# A nanobody against a Desulfonatronum DUF4911 domain

The starting design was a 123-residue nanobody modelled against a DUF4911 domain-containing protein from Desulfonatronum. Its CDR3 lay across a target helix and the neighbouring strand, while CDR1 reached the loop joining them. No experiment stands behind what follows: the structures and all effects on binding are computational predictions.

Target sequence: MSESNTGRGPRWSSRIYLRVDPGDIAVMKFFLEACDNLAFLSTISPHTAVARLVFAPDQEIEVRRFLHAVALETPWTEVWSCRGNEP

Starting nanobody sequence: QVQLVESGGGLVQAGGSLRLSCAASGRTSYINVMGWFRQAPGKERESVAAINLGTGDTHYADSVKGRFTISRDNSKNTVYLQMNSLKPEDTAVYYCAASGSLSLDDISLFPYWGQGTQVTVSS

Folding the sequences together gives this model.
């Protein structure tokens, strides 16, 4: 859900949807907590192991670097992504 | 995890051809993109070519367009780099790389790497 307190249209965050083994999601969240509000990770489907990263569009390079950095510990594949609107 | 094994490197005369292969094994369901990088002595590693294993979309560095072709086999666990019209400046160690990302533009997002294969192009 986008929030607007100025009467402007909705702001949209960027999203990356990932397949990650359910046991690795908590580990990925732990690593993400070290990254100073970089992105928000939530589980979309625990049965199919789909998680979602939500982040500001100008953070996409750093989010992609995070994913690269954790791939050996928490393997993942990208399922889908969409770019949000720039502030 | 994911293992990548390159083969097909060697010594070739300028103007000649080589075909590199890279076989992925292990948890290959975590791979969407595979690509080739190279590093010449004293130089930084550079991207050469990449392919999205699902769509077949490809990307090439300008220095190799028209000379090199990346392709995949039917299993989508092996990629090839056909290198034609080789030049001495193509001399390098060639590395296979793989990623779970869907994008070909995010070359810095390749967490999985092979050990490399030497290509030497003599005059």
């Amino acid at each position: 859900m986008s929030e607007s307190n100025t009467g402007r249209g909705p702001r949209w965050s960027s999203r990356i949807y990932l397949r990650v083994d359910p046991g690795d999601i908590a580990v990925m969240k732990f690593f993400l907590e070290a990254c100073d509000n970089l992105a928000f990770l939530s589980t979309i489907s625990p049965h199919t192991a789909v998680a979602r990263l939500v982040f500001a569009p100008d953070q996409e390079i750093e989010v992609r670097r995070f994913l690269h950095a954790v791939a050996l510990e928490t393997p993942w594949t990208e399922v889908w992504s969409c770019r949000g609107n720039e502030p | 995890q994911v293992q990548l094994v390159e083969s097909g490197g060697g010594l070739v005369q300028a103007g000649g051809s080589l075909r590199l292969s890279c076989a992925a094994s292990g948890r290959t369901s975590y791979i969407n993109v595979m690509g080739w990088f190279r590093q010449a002595p004293g130089k930084e590693r550079e991207s050469v070519a990449a392919i999205n294993l699902g769509t077949g979309d490809t990307h090439y560095a300008d220095s190799v367009k028209g000379r090199f072709t990346i392709s995949r086999d039917n299993s989508k666990n092996t990629v090839y780099l056909q290198m034609n019209s080789l030049k001495p400046e193509d001399t390098a160690v060639y590395y296979c790389a793989a990623s779970g990302s869907l994008s070909l533009d995010d070359i810095s997002l390749f967490p999985y790497w092979g050990q490399g294969t030497q290509v030497t192009v003599s005059s």

Residues are numbered sequentially along each chain, without an antibody numbering scheme. In CDR1, R27 formed a salt bridge with target D21, Y30 rested on target P75, W76 and T77, and N32 hydrogen-bonded to the backbone of target E78. In CDR3, G100, S101 and L102 also bonded to E78, and L109 through Y112 followed the helix from target R64 to L72.

Each candidate added nanobody mutations to the working design, meaning the best found so far.

## The strand edge and the helix face

The first candidate was N32K+S101V+P111A+Y112F. N32 and S101 had bonded to target E78, P111 had rested on the helix, and Y112 had bonded to the backbone of target A71. Predicted binding was far weaker, and the model could not place the nanobody reliably. The loss of polar groups that made hydrogen bonds may have been responsible.

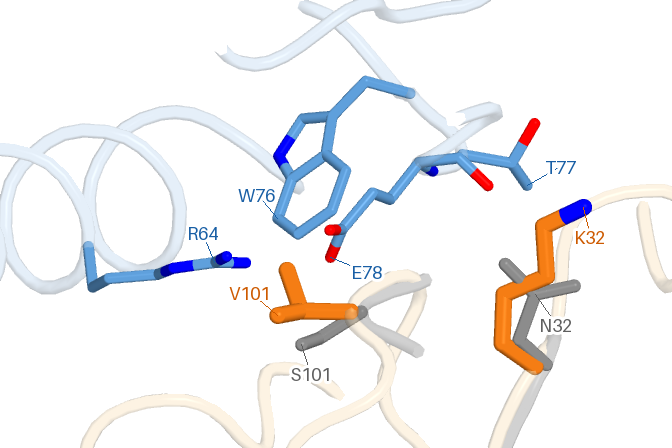
S101V and N32K overlaid on the earlier pose near target W76, T77 and E78, with old side chains in gray, new ones in orange and target residues in blue. Only one of the repeated predictions is pictured each time, with dashes for its possible hydrogen bonds; a bond that most other predictions lack is treated as absent in the text.

G100D+S101G+L102F+S108A replaced the run of residues that bonded to target E78, plus a serine that grazed target H68. It was predicted to bind much more weakly and had no dependable pose. An aspartate beside E78 could have brought charge repulsion, while glycine at 101 left no side chain to meet target W76.

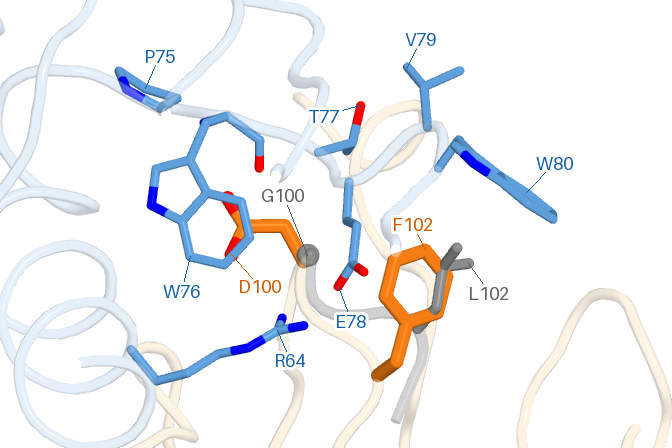
G100D and L102F overlaid on the earlier pose along target W76 to W80.

In R27K+Y112S, the arginine had paired with target D21 and the tyrosine had lain against target A71 and L72. Predicted binding fell sharply, leaving the placement uncertain. Lysine kept the positive charge, so the larger chemical change was at 112, where serine probably could not reach the helix.

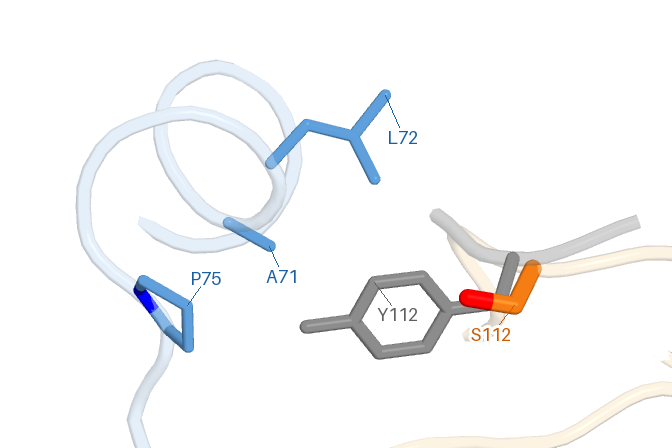
Y112S beside target A71, L72 and P75.

Next came G54L+G100N+I107E+P111A. G54 and I107 had no steady partners, G100 bonded to target E78 through its backbone, and P111 touched target H68 and A71. Predicted binding was much weaker. With no convincing complex to inspect, the loss could not be traced to any one mutation.

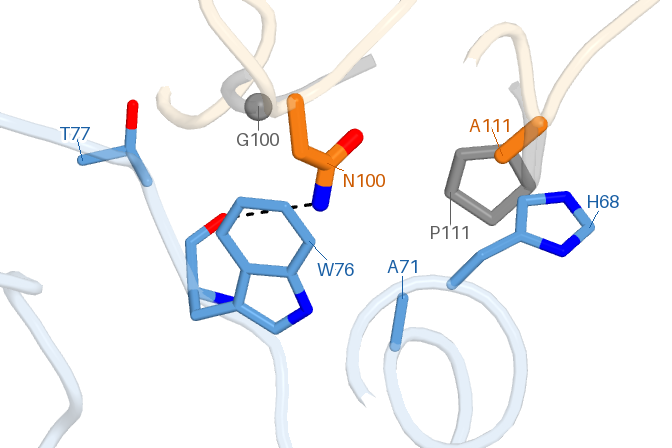
G100N and P111A with target H68, A71, W76 and T77.

L102E+Y112R put charges in place of the leucine lying against target E78 and the tyrosine at the helix end. The candidate was predicted to bind far more weakly, without a trustworthy pose. Glutamate may have repelled E78, and arginine seemed a poor match for nonpolar A71 and L72.

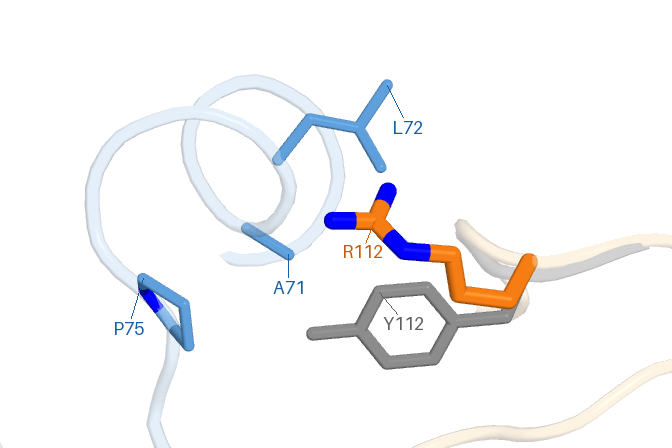
Y112R overlaid on the earlier pose near target A71, L72 and P75.

N32R+G100E+S101A+P111T altered residues bonded to target E78, along with the proline on the helix. A large drop in predicted binding followed, and the pose was again unresolved. Long charged side chains at 32 and 100 may have fitted poorly against the strand.

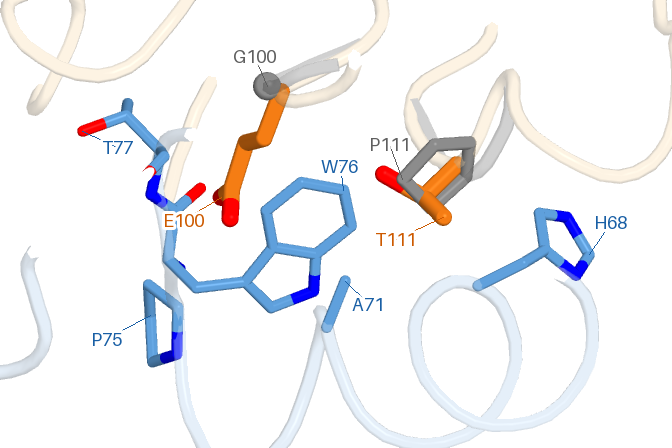
P111T and G100E overlaid on the earlier pose near target H68, A71, W76 and T77.

## Around the target's P75–W76 loop

Y30F+S101T+S103A+P111A changed the tyrosine on the target loop, the serine against W76, a serine with no steady contact and the proline on the helix. Predicted binding was weaker, although the complex could still be modelled. F30 kept the loop contacts and added target D21, T101 bonded to both R64 and E78, and N32 gained contact with T77. A111 only brushed the helix, which suggested that losing the proline's packing outweighed these gains.

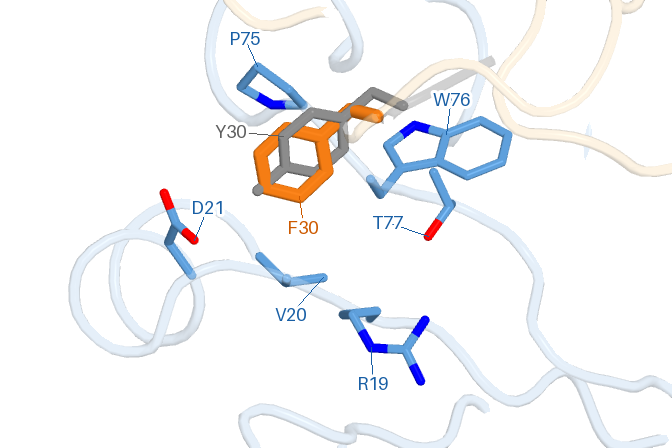
Y30F among target R19, D21, P75, W76 and T77.

S29T+N32H+G100S+D106E involved two residues bonded to target E78, as well as S29 and D106, which just reached target T77 and R64, respectively. The model predicted much weaker binding and settled on no pose. A histidine ring at 32 may have been unable to reproduce the asparagine's bond to the strand.

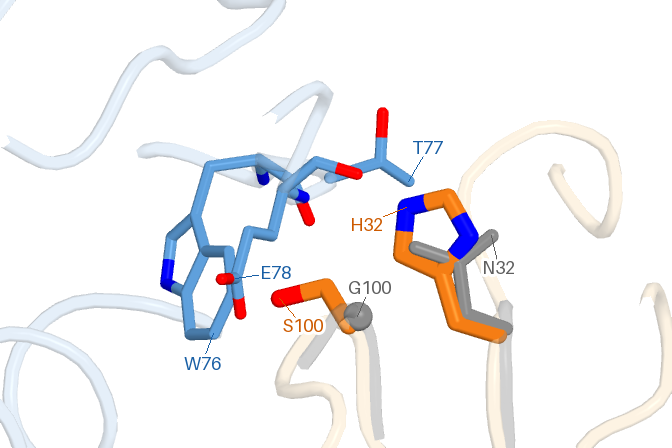
G100S and N32H overlaid on the earlier pose beside target W76, T77 and E78.

Y30D+S101G removed two side chains that had both touched target W76. Predicted binding was far weaker, with no reliable placement. Besides uncovering the loop, the pair put a negative charge near target D21, and either effect could have been costly.

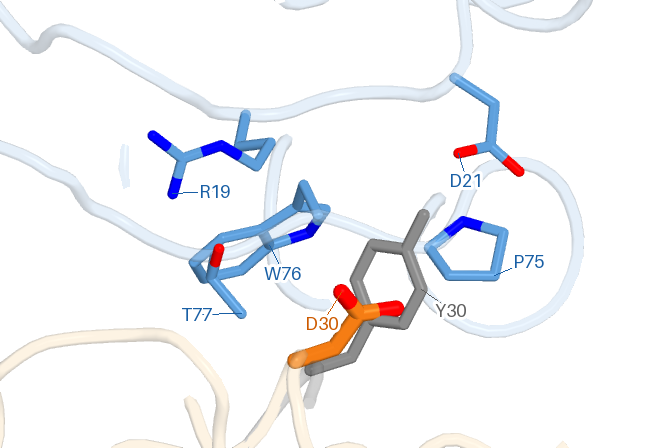
Y30D overlaid on the earlier pose near target D21, P75, W76 and T77.

In N32D+L109F, the asparagine had bonded to the backbone of target E78 and the leucine had leaned on target R64. This candidate was predicted to bind much more weakly and could not be positioned with confidence. Aspartate resembles asparagine in shape, but its side chain cannot donate a hydrogen bond and may have repelled E78. The bulkier F109 could also have contributed.

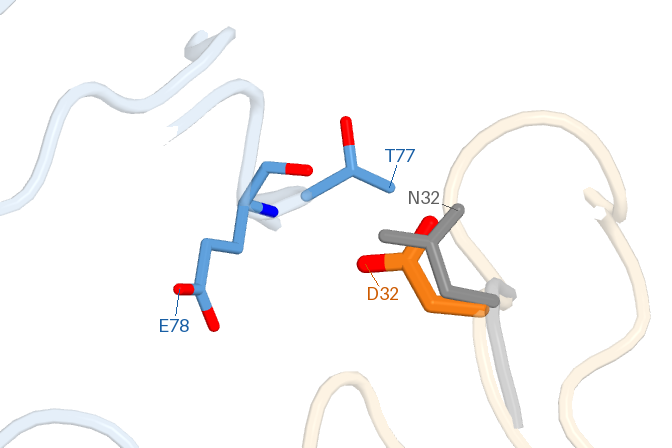
N32D overlaid on the earlier pose beside target T77 and E78.

R27Y+S101H+L102F+F110S changed the nanobody's contacts with target D21, W76, E78 and H68, in that order. Predicted binding dropped steeply, and no credible complex emerged. F110 had bonded through its backbone, but its ring may also have supported the shape of CDR3. The separate effects could not be untangled.

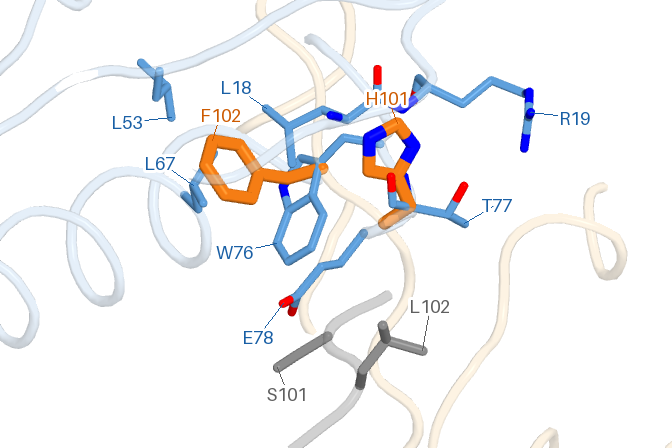
L102F and S101H overlaid on the earlier pose near target R19, L67, W76 and E78.

## CDR3 beside R64 and H68

S99R+D106F enlarged two residues that had only skimmed target W76 and R64, respectively. Predicted binding was far weaker and the pose uncertain. The faint original contacts did not explain this, although crowding or a change in loop shape was possible.

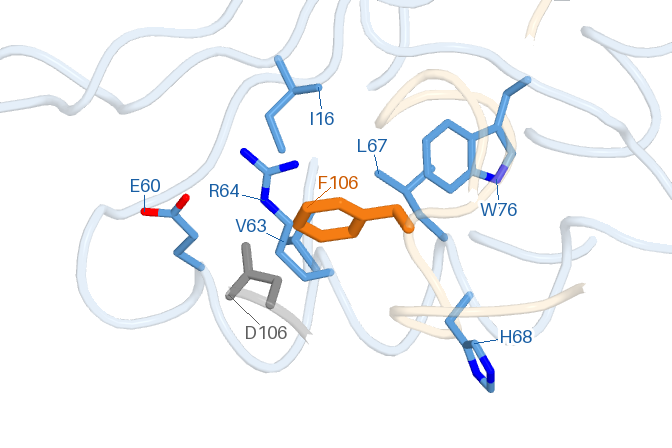
D106F overlaid on the earlier pose near target E60, R64, L67 and H68.

S29N+Y30L+G100N+L109F combined changes at the target loop, where S29 grazed T77 and Y30 covered P75 to T77, with changes to the partners of target E78 and R64. It was predicted to bind far more weakly, again without a dependable pose. Losing the flat ring at 30 was one possible cause. Another was L109F, which had already appeared in a much weaker prediction.

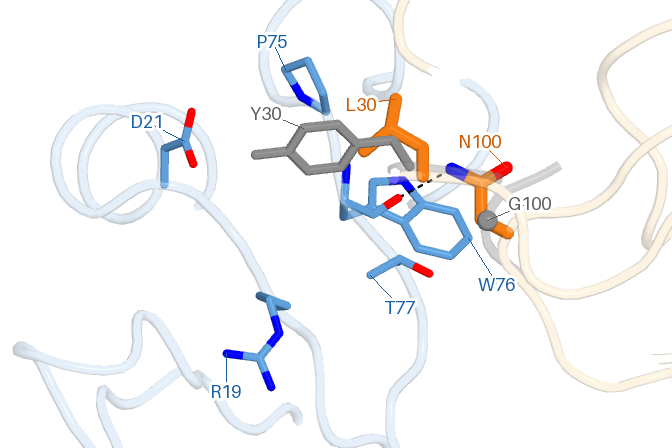
Y30L and G100N with target D21, P75, W76 and T77.

L109D+P111T made polar two residues that had rested on the helix at target R64, H68 and A71. Predicted binding weakened greatly, and the nanobody had no clear placement. Any attraction between aspartate and R64 apparently failed to make up for lost packing or an altered loop.

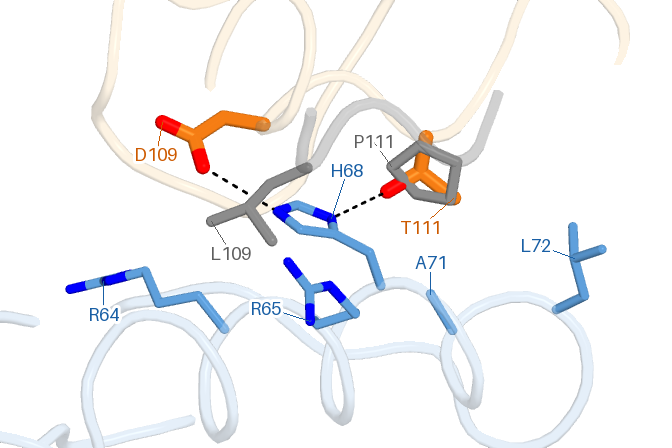
P111T and L109D along target R64, H68, A71 and L72.

Y30F+S101H+D106E+S108N changed the ring on the target loop, the serine touching target W76 and E78, and two residues in slight contact with the helix. Predicted binding was stronger, and this candidate replaced the starting sequence as the working design.

F30 kept the loop contacts without a hydroxyl. H101 gave up the bond to target E78 but lay against R64, L67 and W76, and both H101 and N108 hydrogen-bonded to R64. E106 had no steady partner. Elsewhere, I107 reached target E60, while R27 left P75 and L109 left R64. A ring spanning helix and loop was a plausible source of the gain, although S101H had also appeared in a much weaker prediction with different companions.

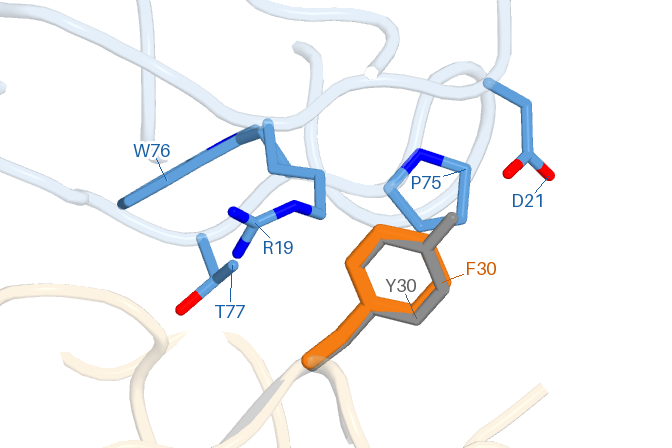
Y30F beside target D21, P75, W76 and T77.

On this new background, N108S+F110L altered the asparagine bonded to target R64 and the phenylalanine whose backbone bonded to target H68. The candidate was predicted to bind far more weakly and was not kept. L110 preserved the backbone bond, but S108 had no steady contact and I107 lost E60. Added contacts from F30 to D21 and Y112 to A71 did not compensate. The missing R64 bond, or poorer support of CDR3 by leucine, may have been the cause.

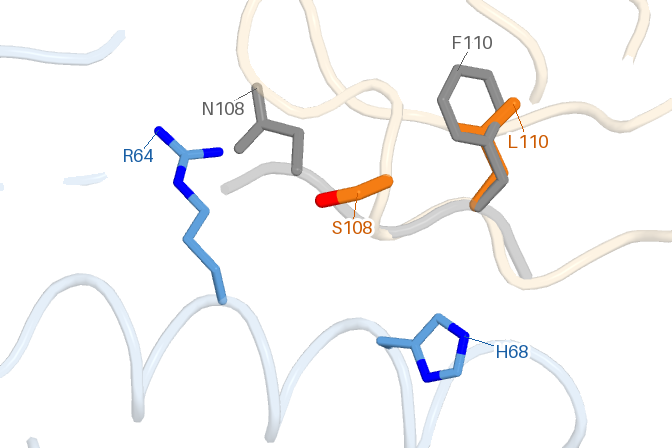
F110L and N108S near target R64 and H68.

G100N+H101F changed the glycine whose backbone now bonded to target T77 and E78, and the histidine lying between helix and loop. It was predicted to bind more tightly and became the working design.

N100 kept the backbone pairing with target E78, touched W76 and bonded to its backbone. F101 lost the hydrogen bond to R64 but contacted R64, L67, H68 and W76, probably suiting this largely nonpolar surface better. The backbone of F30 now bonded to T77, R27 returned to P75 and L109 to R64. The D21 salt bridge was lost, as were the contacts of I107 with E60 and L109 with H68. G100N had twice appeared in much weaker predictions, so its value may have depended on its companions.

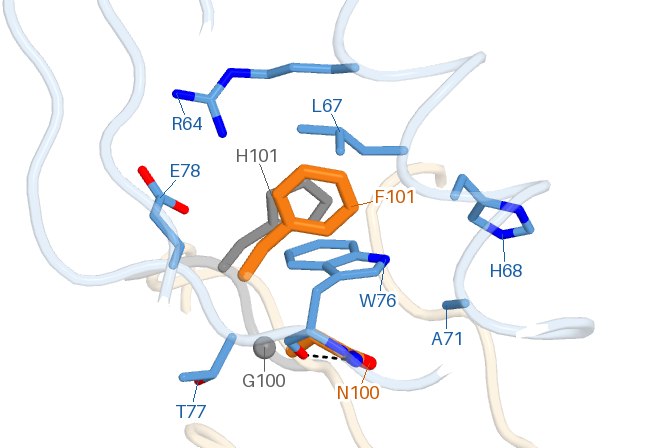
H101F and G100N among target R64, L67, H68, W76 and E78.

## The interface as a whole

The best design overall carried Y30F+G100N+S101F+D106E+S108N. Its predicted binding was far stronger than that of the starting design, and its interface was modelled with confidence.

Final nanobody sequence: QVQLVESGGGLVQAGGSLRLSCAASGRTSFINVMGWFRQAPGKERESVAAINLGTGDTHYADSVKGRFTISRDNSKNTVYLQMNSLKPEDTAVYYCAASNFLSLDEINLFPYWGQGTQVTVSS

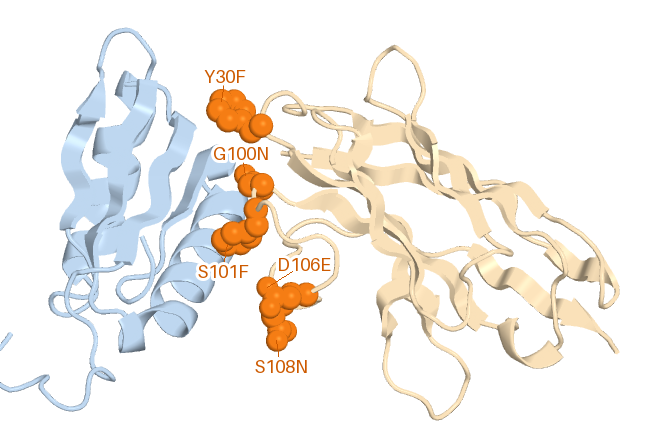
The final complex, with the target in pale blue, the nanobody in pale orange and side chains that differ from the start as orange spheres.

Since mutations always came in groups, preferences at single positions remained inferences. The predictions favored covering target W76 and its surroundings with aromatic rings at nanobody positions 30 and 101, the latter also reaching R64, L67 and H68. Along the strand, they favored neutral hydrogen-bonding side chains, N32 and N100, with the backbones of 100 and 102 bonded to target E78. Along the helix, they favored keeping L109, F110, P111 and Y112, which combined close packing with bonds to target H68 and A71.

The D21 salt bridge appeared dispensable, and neither E106 nor N108 was among the final interface's main contacts. The combinations to avoid, by these predictions, were those that put charges beside target E78, removed the ring at 30, or replaced the residues lining the helix.